Substitutions in an antibody Fv against a DUF2267 protein

The target was a DUF2267 domain-containing protein from Actinomycetes.

Target sequence: MQYDEFITSVGARGVPREEADTLTHATLRVLAERLTGGEAHDLRAQLPGELQADLIPPTPEAEPFGPAEFAQRVARQAKTEEADARQGMVAVLATTQDAVEPGEFDDVLAQLGREYAELIGSAR

Starting Fv, numbered sequentially along each chain: VH: QVQLVQSGAEVKKPGASVKVSCKAFGYNFTDHYIHWVRQAPGQGLEWVGWIDFDNGKTNYAQKFQGRVTMTRDTSISTAYMELSRLRSDDTAVYYCARSVKTPGDNIQLNYWGQGTMVTVSS VL: DIQMTQSPSSVSASVGDRVTIACRASQSTDDEFNWYQQRPGKAPQLLIYADSILKSGVPSRFSGSGSGTDFTLTINSLQPEDFATYYCQQSYGGRATFGGGTKLEIK

The two are predicted to dock like this:
């Protein structure tokens, strides 16, 4: 999936086009905090080049935060309201699922857990 | 494509040891666990333990403590399980399987090797 | 350690039937339930993880549900390739425990 196609797909999930780039980058950076380094590496190799730098983990170990804290972190990075950040988070994660091989996203969902899987499934 | 390939069948006498290998392909090998699960003929699945492929830390089922040793060689992406002081009820197919590391320590065995038959007979 | 009680131990069914398999943990944990399918002579394969999420490539006729200590696997409109043995699995303290298995046979 190319970058423009990725951003268009995020917008199609209800994210204003003007915010789609910002929320995409913020969400992927927060995702890098939530995934192990090996999983972040495998995931970013399948994304558009413009997004790969976002999936560089800031620490050696993943942090086990839930969807509410994920959205709060996205809101801080994107400088948006939490409700907009939550909408963007769900849209971006669902678009990422579509952009990568199914087995790769099974590994991502294994690390995220069922709360995230429910949110991502509702946005499809 | 993720794939786990195991060493061939073994026939052993009681009291001997067996070492089974599991070579991993198609993913970043240092961020996952390799598990060993056995299945006696006609029986269910029995978890033996795991090894952290990154740091070599192990966790064994209590039943196998003192008889099992799991190791890995990161340079050839291979995990090993050695079971000592074999007895006839150790006769089973031994599978390796992979799980991703999770912050909550959930175990999902999402890829499996083809299995290695170990027969222990006098 | 937790104990996993899986029922029934075997079931005979016809193509097109609906089948439900139950699994009960001896105690509630925060860890997720998983389901595996094992066809005769083959390695097990992950079918459902995180209680209800289908692994990629698994047909939608499979579903998982439940909470706490009680979990079920349901197969709607059984197909010939579904005749296999099914295992539930949960972890506790970083260790995995499987149910005893349910053999699904053609009637």
């Amino acid at each position: 999936m190319q970058y423009d196609e990725f951003i268009t797909s995020v917008g199609a999930r209800g994210v204003p086009r003007e915010e789609a780039d910002t929320l995409t980058h913020a969400t992927l950076r927060v995702l890098a905090e939530r995934l192990t380094g090996g999983e972040a590496h495998d995931l970013r190799a399948q994304l558009p080049g413009e997004l790969q730098a976002d999936l560089i983990p800031p620490t050696p170990e993943a942090e086990p935060f839930g969807p509410a804290e994920f959205a709060q972190r996205v809101a801080r990075q994107a400088k948006t309201e939490e409700a907009d950040a939550r909408q963007g988070m769900v849209a971006v994660l669902a678009t990422t699922q579509d952009a990568v091989e199914p087995g790769e996203f099974d590994d991502v969902l294994a690390q995220l857990g069922r709360e995230y899987a429910e949110l991502i499934g509702s946005a499809r | 494509q993720v794939q786990l390939v195991q060493s061939g069948a073994e026939v052993k006498k009681p009291g001997a040891s067996v070492k089974v290998s599991c070579k991993a392909f198609g993913y970043n090998f240092t961020d996952h666990y390799i598990h060993w699960v056995r299945q006696a003929p006609g029986q269910g699945l029995e978890w033996v333990g795991w090894i952290d492929f990154d740091n070599g830390k192990t966790n064994y089922a209590q039943k196998f403590q003192g008889r099992v040793t799991m190791t890995r060689d990161t340079s050839i992406s291979t995990a090993y399980m050695e079971l000592s002081r074999l007895r006839s009820d150790d006769t089973a197919v031994y599978y390796c399987a992979r799980s991703v590391k999770t912050p909550g320590d959930n175990i999902q065995l999402n890829y499996w090797g083809q299995g290695t038959m170990v027969t222990v007979s006098s | 350690d937790i104990q996993m009680t899986q029922s029934p131990s075997s079931v005979s069914a016809s193509v097109g039937d609906r089948v439900t398999i139950a699994c009960r943990a001896s105690q509630s944990t925060d860890d997720e339930f998983n389901w595996y399918q094992q066809r005769p002579g083959k390695a097990p394969q992950l079918l459902i993880y995180a209680d209800s999420i289908l692994k990629s490539g698994v047909p939608s006729r499979f579903s998982g549900s439940g909470s706490g200590t009680d979990f079920t696997l349901t197969i709607n409109s059984l197909q010939p390739e579904d005749f296999a043995t099914y295992y539930c699995q949960q972890s506790y303290g970083g260790r995995a425990t499987f149910g005893g298995g349910t053999k699904l046979e053609i009637k």

None of these antibodies was made or tested, so every structure and binding effect is a prediction.

In the first trial, VL I53V was predicted to improve binding and became the reference, the design on which further substitutions were built and judged. This CDR-L2 isoleucine had rested against target L109 and A117, whereas the shorter valine only grazed them. The contacts did not explain the gain.

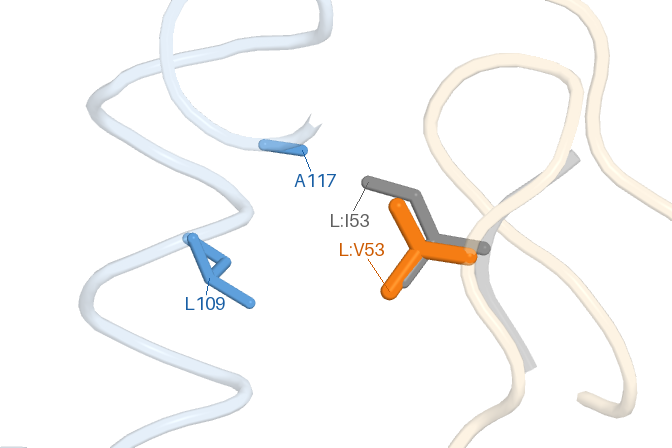
VL I53V beside target L109 and A117, with the old side chain in gray, the new one in orange and target residues in blue. In every panel, a dashed line is a polar contact in that particular model; the discussion ignores those that don't recur across predictions.

VH Q108F, in CDR-H3, was predicted to be very damaging and was dropped. Glutamine had lain against target A110, and phenylalanine reached target D106 as well. A bulky nonpolar ring may have been a poor neighbor for that carboxylate, which was a hydrogen-bond partner of VL Y49 and S56.

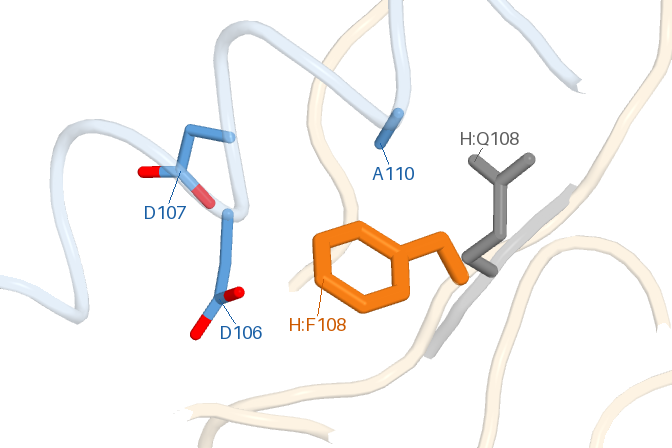
VH Q108F with target D106, D107 and A110.

The VL S56M variant was expected to be a much weaker binder, so serine stayed. That CDR-L2 residue had touched target P102 and hydrogen-bonded to target D106 through both backbone and hydroxyl. Methionine has no hydroxyl, a plausible cause, but its placement was too uncertain to interpret.

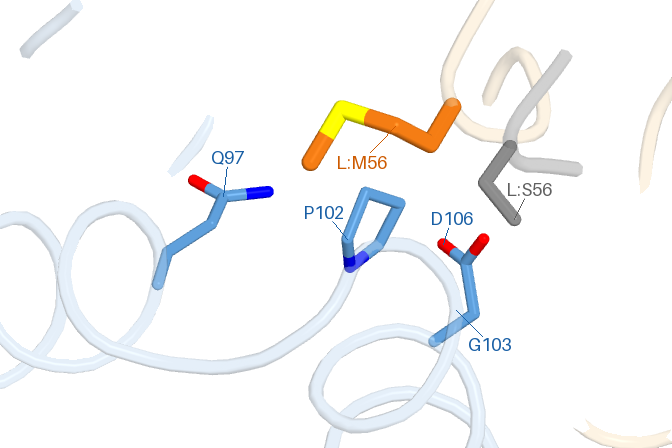
VL S56M with target Q97, P102, G103 and D106.

Nearby, VL L54F was predicted to impair binding severely and was discarded. Leucine had only brushed target D106. Phenylalanine settled against target R124, which also gained a hydrogen bond from the VL V58 backbone. However, VL D30 and E32 lost contacts with target R114, and VL Y49 lost its packing against target D106, apparently a poor exchange.

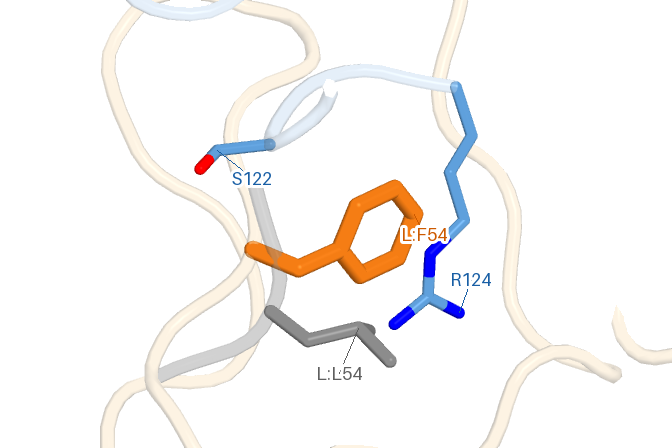
VL L54F with target S122 and R124.

VH Y111H was predicted to be damaging, leaving the reference unchanged. This CDR-H3 tyrosine had skimmed target G103 and D107, while histidine made no lasting contact. The salt bridge from VH R98 to target D107 also disappeared, suggesting that the tyrosine helped hold that pair in place.

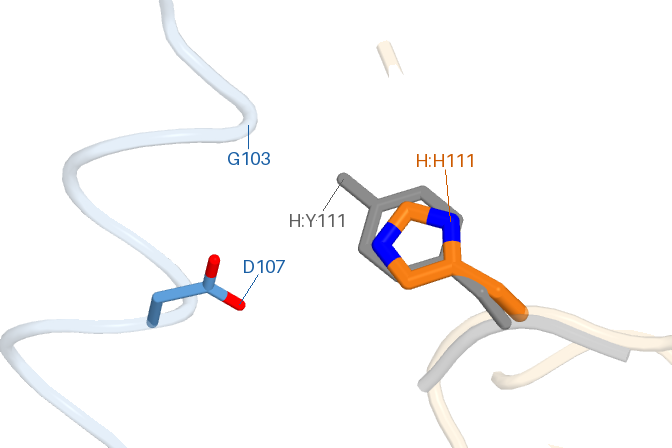
VH Y111H with target G103 and D107.

VH T102N, also in CDR-H3, was predicted to be advantageous and was carried forward. Threonine had hardly reached target A110 and Q111. Asparagine fitted against Q111, and neighboring VH P103 gained contact with target R34. The longer reach of the amide side chain may have seated the loop more closely.

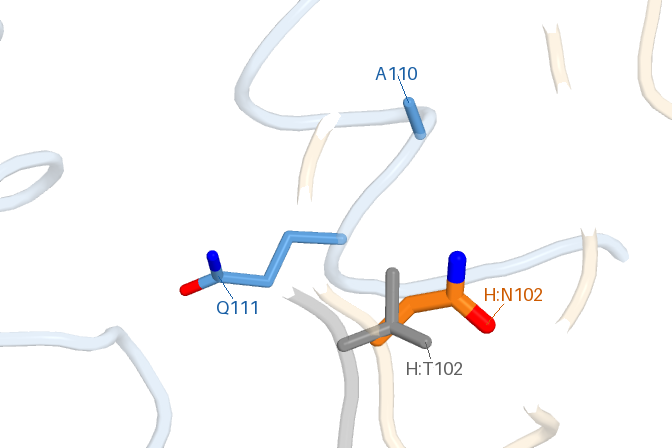
VH T102N with target A110 and Q111.

With VH D31H + VH Q108V, the Fv was expected to be a stronger binder, and it became the reference. In CDR-H1, histidine gave up the aspartate's hydrogen bonds to target T36 and the G38 backbone, and leaned against G38. It also removed a negative charge near target E39 and D42, which may have helped. Valine kept the contact with target A110 without reaching D106 as phenylalanine had. Target A110 also gained a backbone hydrogen bond from VH N102 and contact with VL Y49. Neither substitution could be credited alone.

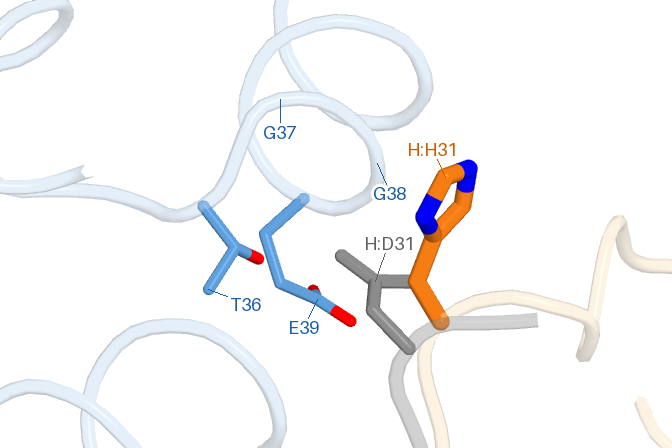
VH D31H with target T36, G37, G38 and E39.

VH G104N + VL D31G was predicted to improve binding, and both entered the reference. The CDR-H3 asparagine lightly touched target R34, P64 and L112, where glycine had made no consistent contact. In CDR-L1, aspartate had only grazed target R114, but glycine hydrogen-bonded to it through the backbone, and VL D51 drew against the same arginine. Glycine's flexibility may have allowed this fit, though the trial did not separate the two substitutions.

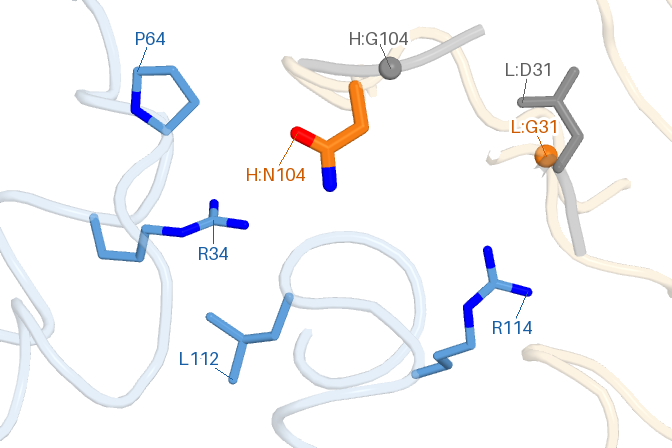
VH G104N + VL D31G with target R34, P64, L112 and R114.

VH V100P was predicted to impair binding and was not kept. The CDR-H3 valine had nestled among target D107, A110 and Q111, and proline retained only A110. A new contact between VH H31 and target G37 apparently did not make up for covering less of that helix.

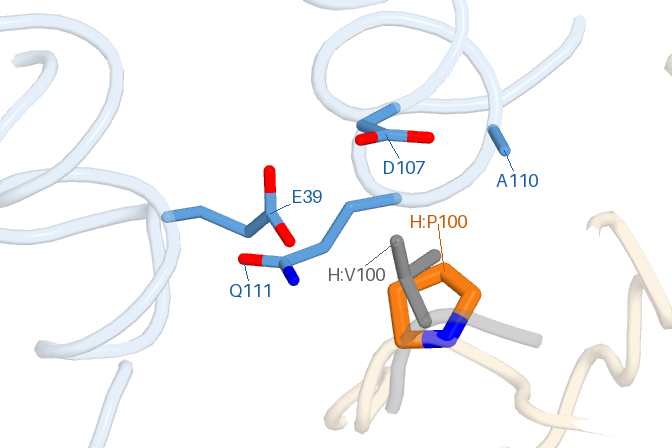
VH V100P with target E39, D107, A110 and Q111.

The CDR-H3 pair VH R98H + VH N102H was predicted to be highly damaging and was set aside. VH H102 preserved the asparagine's contacts and added a hydrogen bond to the target Q111 backbone. VH H98, shorter than arginine and mostly uncharged, replaced the salt bridge to target D107 with a faint contact. That loss was the likelier cause, although it was not isolated.

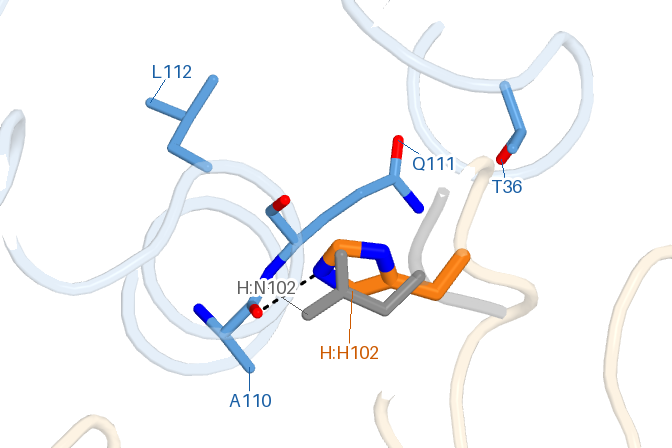
VH N102H with target T36, A110, Q111 and L112.

VH H31N was expected to give a weaker binder, so histidine remained. In the reference, the histidine by now lay against target G38 and hydrogen-bonded to both its backbone and target D42. Asparagine still touched G38 but bonded to target T36 instead, as the original aspartate had. The bonds made by histidine appeared to be worth more.

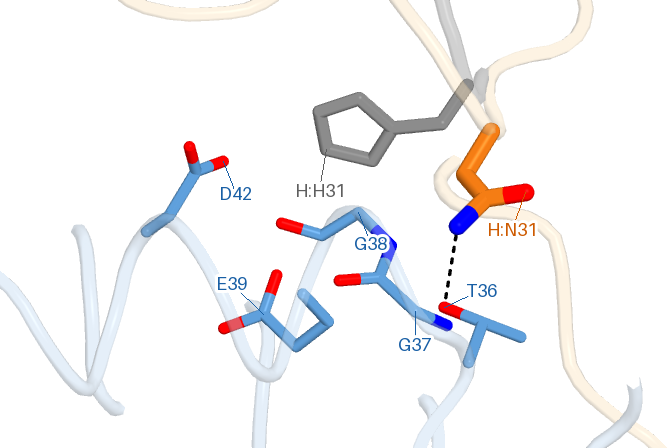
VH H31N with target T36, G37, G38, E39 and D42.

VH Y27N + VH P103S was predicted to be tolerated, with binding about unchanged, and the reference stood. In CDR-H1, asparagine brushed target D42 and E104, where tyrosine had had no regular partner. In CDR-H3, serine met target P64 just as proline had. VH H31 gained a hydrogen bond to target E39, with no evident net benefit.

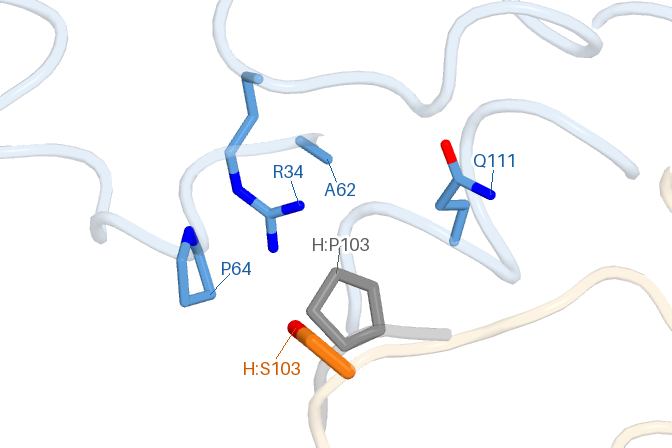
VH P103S with target R34, A62, P64 and Q111.

VH R98N + VL G31R was predicted to impair binding greatly, and neither was retained. The salt bridge to target D107 vanished, while the new VL arginine lost glycine's backbone bond to target R114 and put like charges close together. VL E32 and D51 also lost packing around target G113 and R114. New links from VH Y27 to target D107 and from VL D30 to target R114 evidently fell short, and either substitution could have driven the decline.

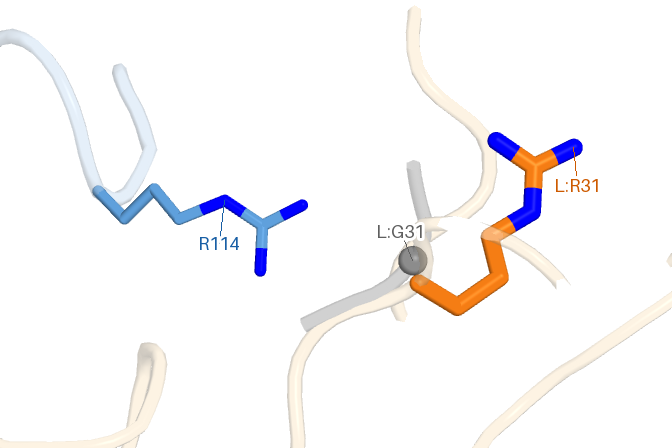
VL G31R with target R114.

The VH H31S + VL G31N variant was expected to be a weaker binder and did not replace the reference. Serine lost the histidine's hold on target G38 and D42, and asparagine made only a glancing contact with target R114 in place of glycine's backbone bond. VH N102 also lost its bond to target A110. Losses on both chains may have contributed.

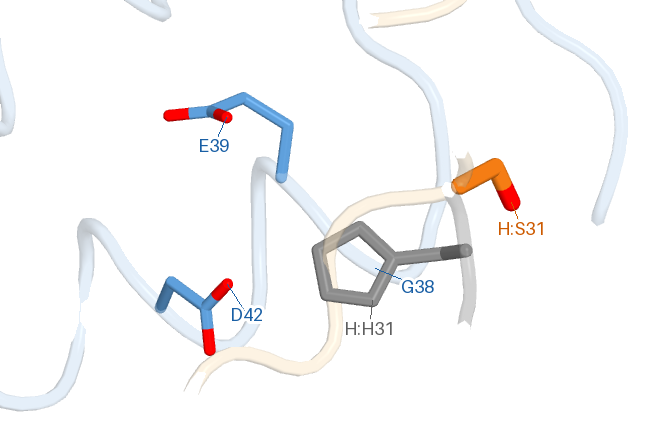
VH H31S with target G38, E39 and D42.

The best design overall was the reference established in the eighth trial, carrying VH D31H + VH T102N + VH G104N + VH Q108V + VL D31G + VL I53V. It was expected to be a far stronger binder than the starting Fv, and its interface was modelled with confidence.

Final sequence: VH: QVQLVQSGAEVKKPGASVKVSCKAFGYNFTHHYIHWVRQAPGQGLEWVGWIDFDNGKTNYAQKFQGRVTMTRDTSISTAYMELSRLRSDDTAVYYCARSVKNPNDNIVLNYWGQGTMVTVSS VL: DIQMTQSPSSVSASVGDRVTIACRASQSTDGEFNWYQQRPGKAPQLLIYADSVLKSGVPSRFSGSGSGTDFTLTINSLQPEDFATYYCQQSYGGRATFGGGTKLEIK

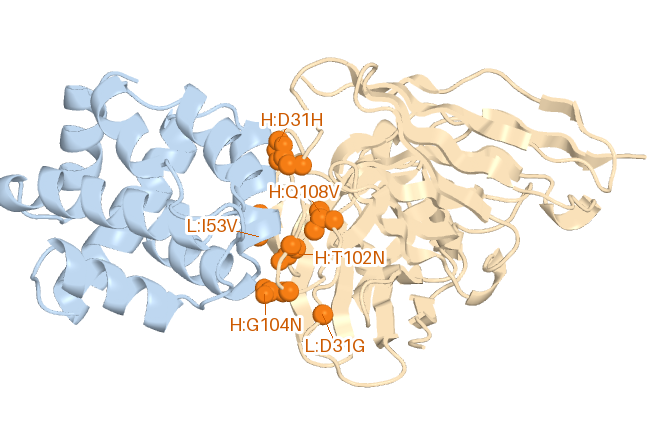
The final complex, with the target in pale blue, the Fv in pale orange and side chains that differ from the start as orange spheres.

The predictions favored a binder that gave the target's charged residues well-placed partners. Target D107 called for the long, positive side chain of VH R98, joined by a hydrogen bond from VH N110 and probably supported by VH Y111. Target D106 was served by the hydroxyls of VL Y49 and S56. Target R114 was held by acidic VL D51 and the backbone of VL D30 and G31, with VL E32 and A50 alongside.

Around target A110 and Q111, the favored design used compact valines at VH 100 and 108 and asparagine at VH 102. Histidine at VH 31 suited target G38 and D42, and valine was preferred to isoleucine at VL 53. The predictions argued against phenylalanine at VH 108 or VL 54, methionine at VL 56, proline at VH 100, and substitutions that broke the salt bridge to target D107 or loosened the hold on target R114, even when they added contacts elsewhere.